# Reading an antibody interface on a heme oxygenase

The starting design was an antibody Fv set against a heme oxygenase from Bacillales. Its heavy chain (HC) made most of the contacts: CDR-H1 lay along a target strand, CDR-H2 leaned on a helix, and the long CDR-H3 reached among helices, strands and a loop. The light chain (LC) held one edge. Every binding outcome here rests on computed assessments of predicted structures, with nothing measured.

Target sequence: MIVITNTIRVKKGAGESLAERFNRPGEVEKSQGFLALNLLQTRDTEEYDEFVVWTMWTSKEAHDEWTRGETFRKSHSGPRPDFILSSKITYYDVVGQRNPVSSPLEVN

Starting design: VH: EVQLVESGGGLVQPGGSLRLSCAASGFILNAHEDHWVRQAPGKGLEWVAYIFSLSGDTSYADSVKGRFTISADTSKNTAYLQMNSLRAEDTAVYYCARIEIFYGIPGLEPQGGGFQYWGQGTLVTVSS VL: DIQMTQSPSSLSASVGDRVTITCRASQSIGNYLAWYQQKPGKAPKLLIYSASSLQSGVPSRFSGSRSGTDFTLTISSLQPEDFATYYCQQYDDFPYTFGQGTKVEIK

The two are predicted to dock like this:
Amino acid sequence: MIVITNTIRVKKGAGESLAERFNRPGEVEKSQGFLALNLLQTRDTEEYDEFVVWTMWTSKEAHDEWTRGETFRKSHSGPRPDFILSSKITYYDVVGQRNPVSSPLEVN
Amino acid sequence: EVQLVESGGGLVQPGGSLRLSCAASGFILNAHEDHWVRQAPGKGLEWVAYIFSLSGDTSYADSVKGRFTISADTSKNTAYLQMNSLRAEDTAVYYCARIEIFYGIPGLEPQGGGFQYWGQGTLVTVSS
Amino acid sequence: DIQMTQSPSSLSASVGDRVTITCRASQSIGNYLAWYQQKPGKAPKLLIYSASSLQSGVPSRFSGSRSGTDFTLTISSLQPEDFATYYCQQYDDFPYTFGQGTKVEIK
């Protein structure tokens, strides 16, 4: 199980329309091995807006298979929009998970 | 600000080997395709190979399959072309080119692109 | 493989002339076509992508168009800095392929 993040920095003020776009239903949710997507905005940034597209997959191979689509490659290549300052993709192995327990008032 | 620099060209005998490097700097995206394109003296452009930074997928022109291997070292932001069993017809200037991938920005108009970024090339001469 | 047939192989034109260069694909490639300019001793420079989209920083006198599998690069008013060799390139399917080039000479 793997987490893949894309940390995107944009010009201050450009981020509101990006949040709406990222929250629309897409085709990635239908991919084999897709588990979850969270769109995060980093708090308290002053010189830029920063978003993290956080995804979870059953394996790196599942994610790679999604990127092999001809439409994906052609749709995601080309000129960088002027408001994009940076984008960095990072891979994480999920080495542990914890879930909440019952409230202390409910135990016993 | 963005830059691609090829190196490793030179004179080699038929049947010999060379390894070309393409060092990238100033790029702000770590999702990308690296391509090699060659041009024989006085001739046109010929696409040679590509590698995708995320999956490591590759493809090759028929003229080089089995002889050339493209690879990348993402920690050094560098792509390589290992050229084996070189022939006289491999004599060319070898350019590297990069396509940046804006992964994770759904809903932007698909632009699709040609090669936006090129190095200045490195000369490979195969002759006895 | 997809063959790109480019014409003419060379042409001469005067400053101010309208210049047209064509490429024909051996099969449908949609709009996945680029045009490049190359000057002697230099790397190619992208002019047009997606058949008709002008790359940032390229003068508006350059334009591209498509009719089926036929593609056209037009220079509306030729300038002295436009003499170069021009290439089309399909990027619909591997192996990517280029036309053989068109040398534009000022005369």
């Amino acid at each position: 199980m793997i987490v893949i993040t894309n940390t995107i920095r944009v010009k201050k003020g450009a981020g509101e329309s990006l949040a709406e776009r990222f929250n629309r239903p897409g085709e990635v949710e239908k991919s084999q091995g897709f588990l979850a997507l969270n769109l995060l905005q980093t708090r308290d940034t002053e010189e830029y807006d920063e978003f993290v597209v956080w995804t979870m997959w059953t394996s790196k191979e599942a994610h790679d298979e999604w990127t092999r689509g001809e439409t994906f490659r052609k749709s995601h290549s080309g000129p960088r929009p002027d408001f994009i300052l940076s984008s960095k993709i990072t891979y994480y192995d999920v080495v542990g998970q914890r879930n909440p327990v019952s409230s202390p008032l409910e135990v016993n | 600000e963005v830059q691609l620099v090829e190196s490793g060209g030179g004179l080699v005998q038929p049947g010999g080997s060379l390894r070309l490097s393409c060092a990238a700097s100033g790029f702000i995206l770590n999702a990308h395709e690296d391509h090699w394109v060659r041009q024989a003296p006085g001739k046109g452009l010929e696409w040679v190979a590509y590698i995708f930074s995320l999956s490591g997928d590759t493809s090759y022109a028929d003229s080089v399959k089995g002889r050339f291997t493209i690879s990348a070292d993402t920690s050094k932001n560098t792509a390589y072309l290992q050229m084996n069993s070189l022939r006289a017809e491999d004599t060319a200037v070898y350019y590297c080119a990069r396509i940046e991938i804006f992964y994770g920005i759904p809903g932007l108009e698909p632009q699709g692109g040609g090669f936006q970024y090129w190095g200045q090339g490195t000369l490979v001469t195969v002759s006895s | 493989d997809i063959q790109m047939t480019q014409s003419p192989s060379s042409l001469s034109a005067s400053v101010g002339d309208r210049v047209t260069i064509t490429c024909r694909a051996s099969q449908s490639i949609g709009n996945y076509l680029a045009w490049y300019q190359q000057k002697p001793g230099k790397a190619p420079k992208l002019l047009i992508y997606s058949a008709s989209s002008l790359q940032s920083g390229v003068p508006s006198r350059f334009s591209g168009s498509r009719s089926g599998t036929d593609f056209t690069l037009t220079i509306s008013s030729l300038q002295p800095e436009d003499f170069a060799t021009y290439y089309c390139q399909q990027y619909d399917d591997f192996p990517y392929t280029f036309g053989q080039g068109t040398k534009v000479e000022i005369k």

Numbering runs sequentially along each chain, without an antibody numbering scheme. Binder residues are marked HC or LC, and unmarked residues belong to the target.

## The light-chain edge and CDR-H2

The first mutant was LC D92E, in CDR-L3. The aspartate formed a salt bridge and a backbone hydrogen bond with K74, close to the like-charged E70. Predicted affinity stayed flat, and the starting design remained the running best. Glutamate lost the hydrogen bond but kept both the salt bridge and the unfriendly neighbour, so the balance of charges probably changed little.

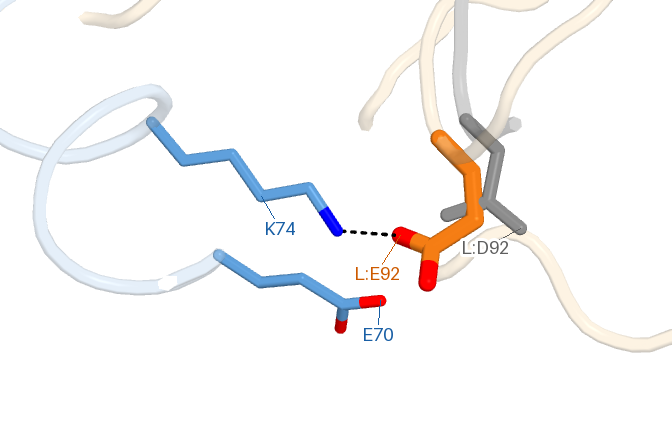
LC D92E near E70 and K74, with the old side chain gray, the new one orange and target residues blue. In every panel, a dashed line is a polar contact in that particular model; the description keeps to bonds found in a majority of the models.

HC L54V shortened a CDR-H2 leucine that rested against I89 and Y91 and made a backbone hydrogen bond to K60. The substitution was predicted to be neutral for binding and was not kept. Valine retained the hydrogen bond without reaching I89 or Y91, which suggests that those hydrophobic contacts contributed little.

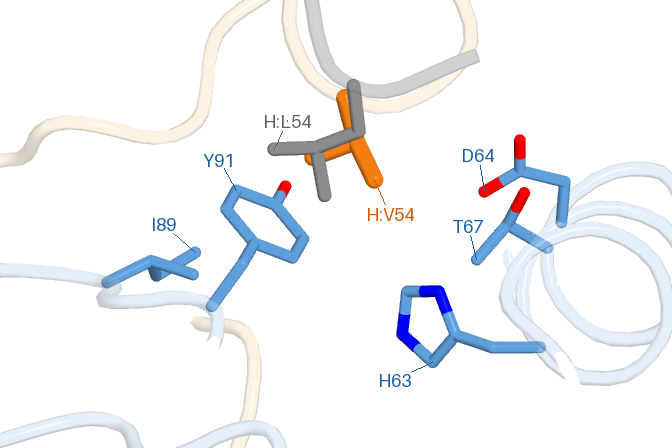
HC L54V with H63, D64, T67, I89 and Y91.

HC Y50F removed the hydroxyl from a CDR-H2 tyrosine lying against R73. Predicted binding was on par with that of the running best, which stayed in place. Phenylalanine had no consistent contact with the target, so this touch on R73 appeared dispensable.

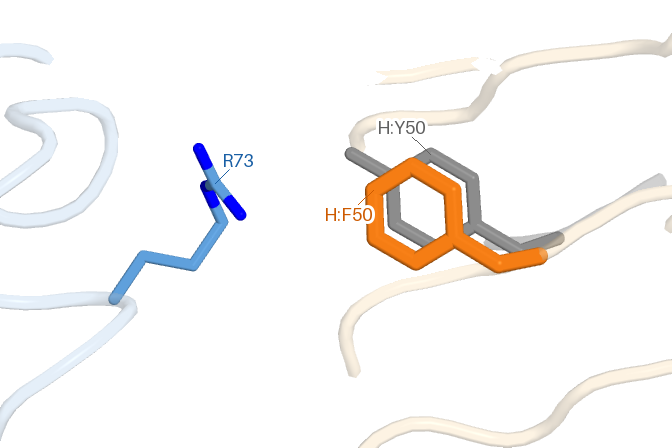
HC Y50F beside R73.

HC L54P revisited the leucine that contacted K60, I89 and Y91. For this mutant the predicted strength of binding shrank, and it was dropped. Proline only grazed Y91 and lacked the K60 hydrogen bond. In CDR-H1, HC I28 also lost L85 and its backbone bond to S87, while HC L29 lost S87. Since valine had shed the hydrophobic contacts harmlessly, the likelier cause was proline's rigid ring distorting the loop and disturbing its neighbour.

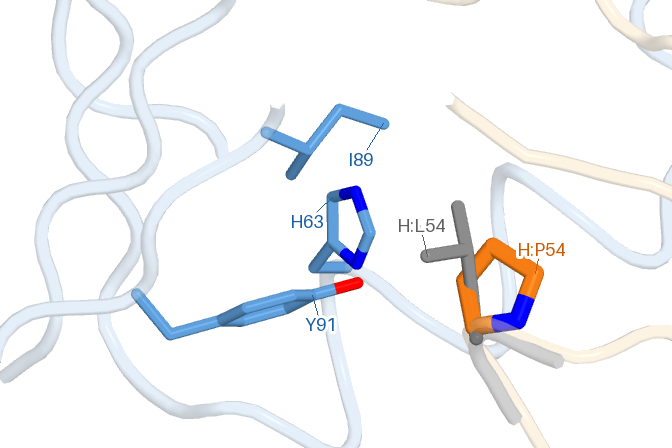
HC L54P with H63, I89 and Y91.

## Around the target's loop from H76 to I84

HC F102H replaced a CDR-H3 phenylalanine that lay against R80 and P81 and shared a main-chain hydrogen bond with H76. Computed affinity stood level with that of the running best, so the substitution was left behind. Histidine kept that bond, touched H76 and P81, and hydrogen-bonded to the S77 backbone. Elsewhere, HC L29 gained R80 and LC F94 lost R73. Either ring seemed to suit this partly polar spot.

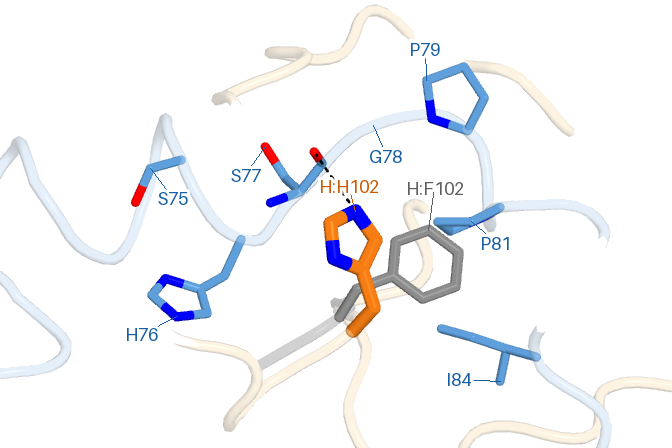
HC F102H with S75, H76, S77, G78, P79, P81 and I84.

HC L29F enlarged a CDR-H1 leucine whose only partner was S87. The mutant outperformed the running best in the predictions and took its place. Phenylalanine kept S87 and extended to R80 and I84. A broad aromatic ring can cover both a hydrophobic side chain and the long stem of an arginine, so it probably filled space that leucine had left open.

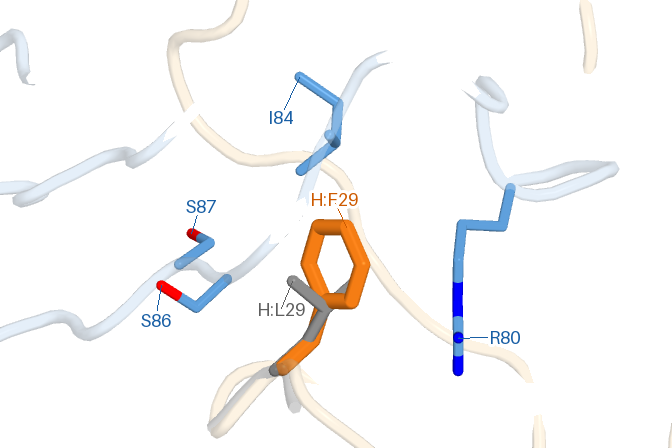
HC L29F with R80, I84, S86 and S87.

HC G112A added a methyl group to a CDR-H3 glycine whose backbone hydrogen-bonded to those of K74 and S77. Predicted affinity was flat, and the glycine stayed. Alanine rested against K74 but lost the backbone bonds, a trade that apparently came out even.

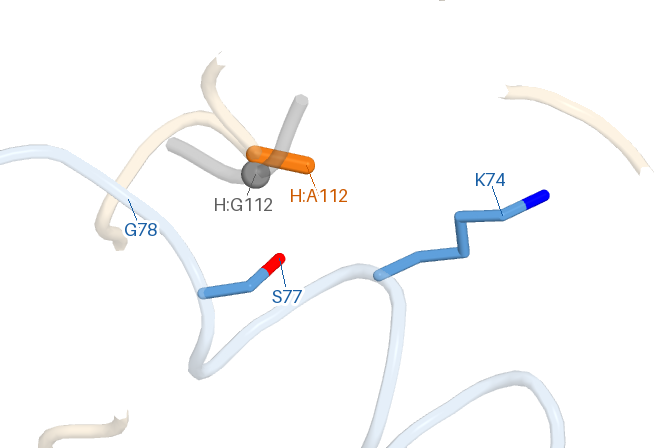
HC G112A with K74, S77 and G78.

HC G107I put a branched side chain on a CDR-H3 glycine that only brushed R21. It was computed to be neutral for binding and was not adopted. Isoleucine contacted S75 and H76 and made a main-chain hydrogen bond with S75. However, HC I101 lost H76 and S77, among other shifts, so the loop seemed to exchange one set of contacts for another.

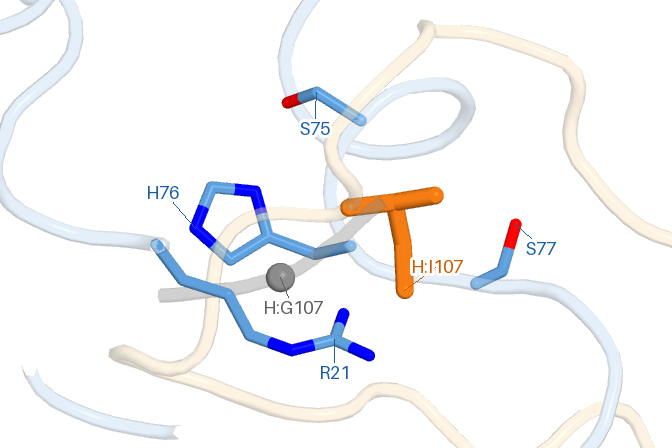
HC G107I with R21, S75, H76 and S77.

## CDR-H1 and neighbouring CDR-H3

HC F27W enlarged a CDR-H1 phenylalanine that had no lasting contact with the target. Predicted binding was worse than that of the running best, and the mutant was discarded. Tryptophan made no lasting contact either, so the contacts did not explain the decline. The larger ring may have fitted poorly within the antibody itself.

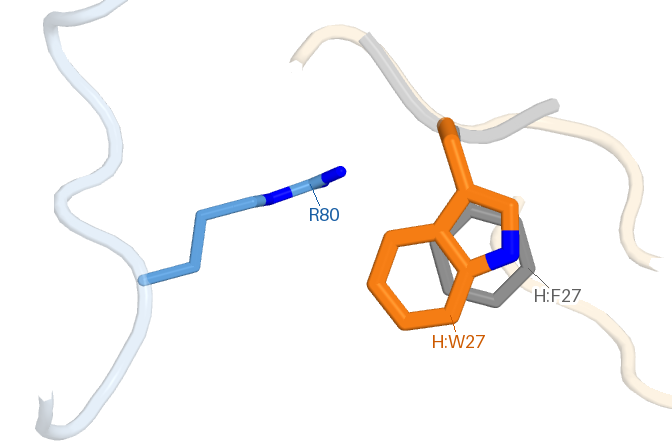
HC F27W with R80.

HC A31S added a hydroxyl to a CDR-H1 alanine just within reach of I89. The modelled strength of binding persisted, leaving the running best unchanged. Serine was equally marginal against I89, although HC F29 picked up S86. With no target partner for the hydroxyl, there was probably little to gain.

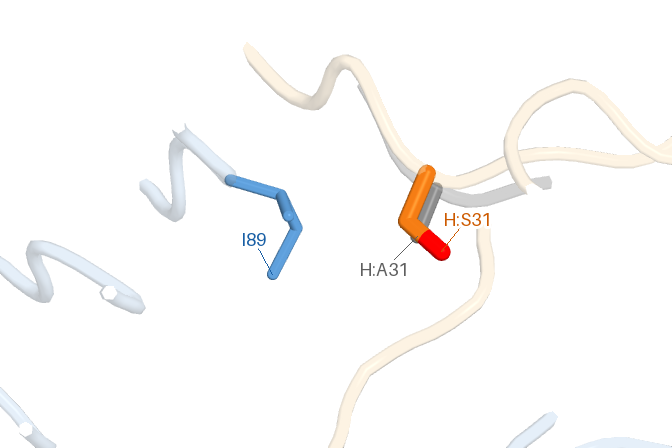
HC A31S beside I89.

HC I28V trimmed a CDR-H1 isoleucine that touched R80, L85 and S86 and paired its backbone with S87. Predicted affinity stood above that of the running best, and the substitution was carried forward alongside HC L29F. Valine kept only S86 and the S87 bond, but its neighbours gained: HC F29 reached L85 and S86, and HC N30 formed its own main-chain bond with S87. The smaller side chain probably let the loop settle more closely along the strand.

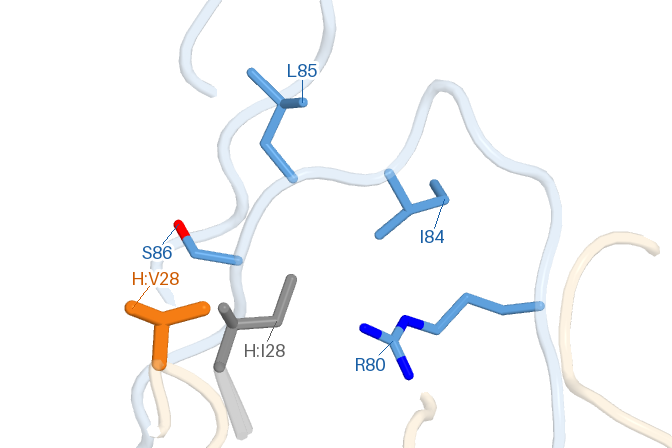
HC I28V with R80, I84, L85 and S86.

HC G107S returned to the CDR-H3 glycine, now in faint contact with R21 and R24. This mutant was predicted to underperform the running best and was set aside. Serine made the same S75 backbone bond as isoleucine had, without the side-chain packing. HC Y103 gained contacts, but HC E100 lost its backbone bond to G78, HC F102 lost S87, and HC F29 lost L85. Replacing glycine may have carried a conformational cost that only the larger side chain repaid, though the two were tested in different backgrounds.

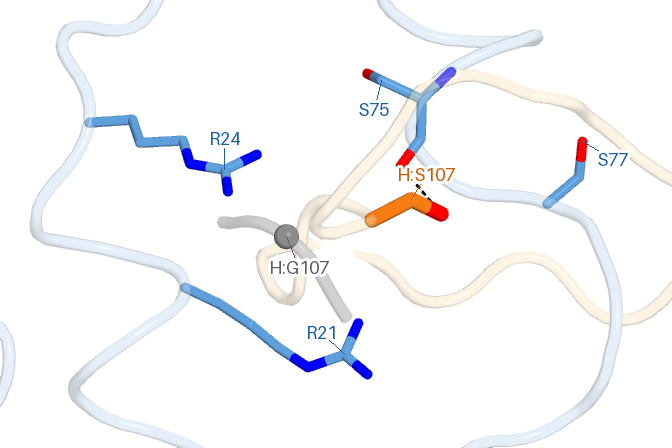
HC G107S with R21, R24, S75 and S77.

HC N30K replaced a CDR-H1 asparagine that touched K88 and I89 and hydrogen-bonded to the backbones of S87 and I89. Predicted affinity fell sharply, and the asparagine was retained. Lysine touched only I89 and made neither hydrogen bond. HC F29 lost L85 and S86, and HC E100 lost G78, despite some gains at HC V28 and HC F102. Asparagine's short amide probably pinned the loop to the strand, whereas lysine was long, flexible and positively charged beside K88.

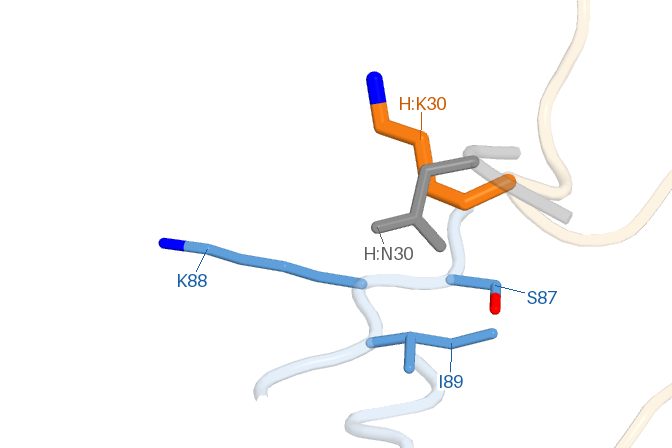
HC N30K with S87, K88 and I89.

## CDR-H2 against the helix at T67

HC F52Q put an amide in place of a CDR-H2 phenylalanine resting on T67. The substitution was predicted to be favorable for binding, and the mutant became the running best. Glutamine hydrogen-bonded to the T67 backbone, HC L54 moved onto T67, and HC E33 gained packing with R73 and a hydrogen bond to S77. These gains apparently outweighed the losses, which included the HC L54 bond to K60. A flexible polar group probably suited this helix end better than a bulky ring.

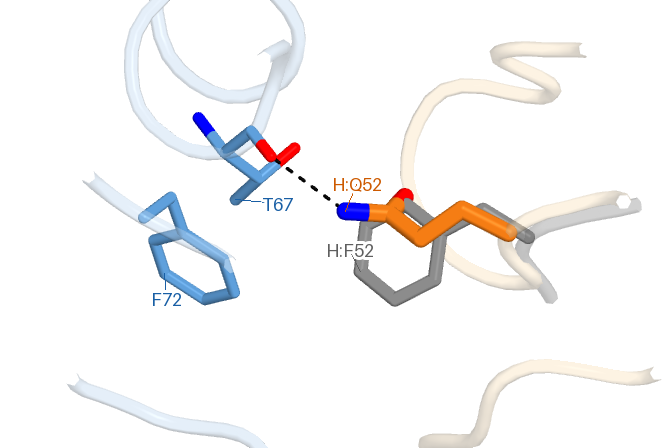
HC F52Q with T67 and F72.

## What the target wanted

The best design overall combined HC I28V, HC L29F and HC F52Q. Its predicted binding was far better than that of the start, and its interface was modelled with confidence.

Final design: VH: EVQLVESGGGLVQPGGSLRLSCAASGFVFNAHEDHWVRQAPGKGLEWVAYIQSLSGDTSYADSVKGRFTISADTSKNTAYLQMNSLRAEDTAVYYCARIEIFYGIPGLEPQGGGFQYWGQGTLVTVSS VL: DIQMTQSPSSLSASVGDRVTITCRASQSIGNYLAWYQQKPGKAPKLLIYSASSLQSGVPSRFSGSRSGTDFTLTISSLQPEDFATYYCQQYDDFPYTFGQGTKVEIK

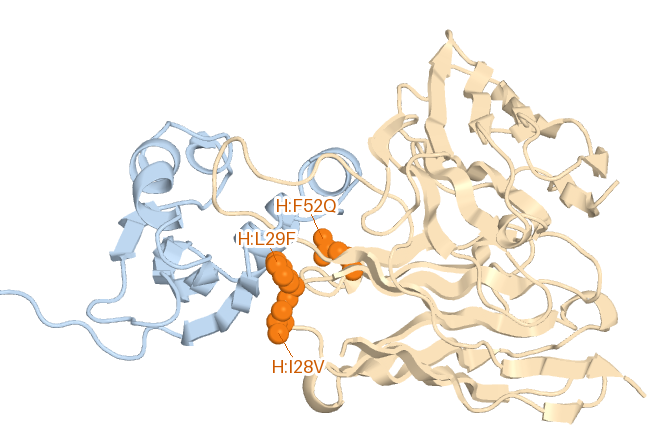
The whole final complex, with the target pale blue, the binder pale orange and side chains that differ from the start as orange spheres.

The predictions favored a close fit between CDR-H1 and the strand from L85 to I89: a compact valine at HC 28, an aromatic ring at HC 29 reaching R80 and I84, and asparagine at HC 30 bonding to the target backbone. At HC 52, they favored a polar side chain able to hydrogen-bond with T67.

CDR-H3 carried much of the remaining interface. HC Y103 sat among H63, W66, F72 and I89, and HC I105 met I8, L18 and F22, though neither was varied. Backbone bonds from HC E100, HC F102 and HC G112 held the stretch from K74 to G78, and the acidic LC D92 paired with K74.

Conservative changes at LC 92 and HC 31, 50 and 102 made little predicted difference. The predictions argued against proline at HC 54, tryptophan at HC 27, serine at HC 107 and, most strongly, lysine at HC 30.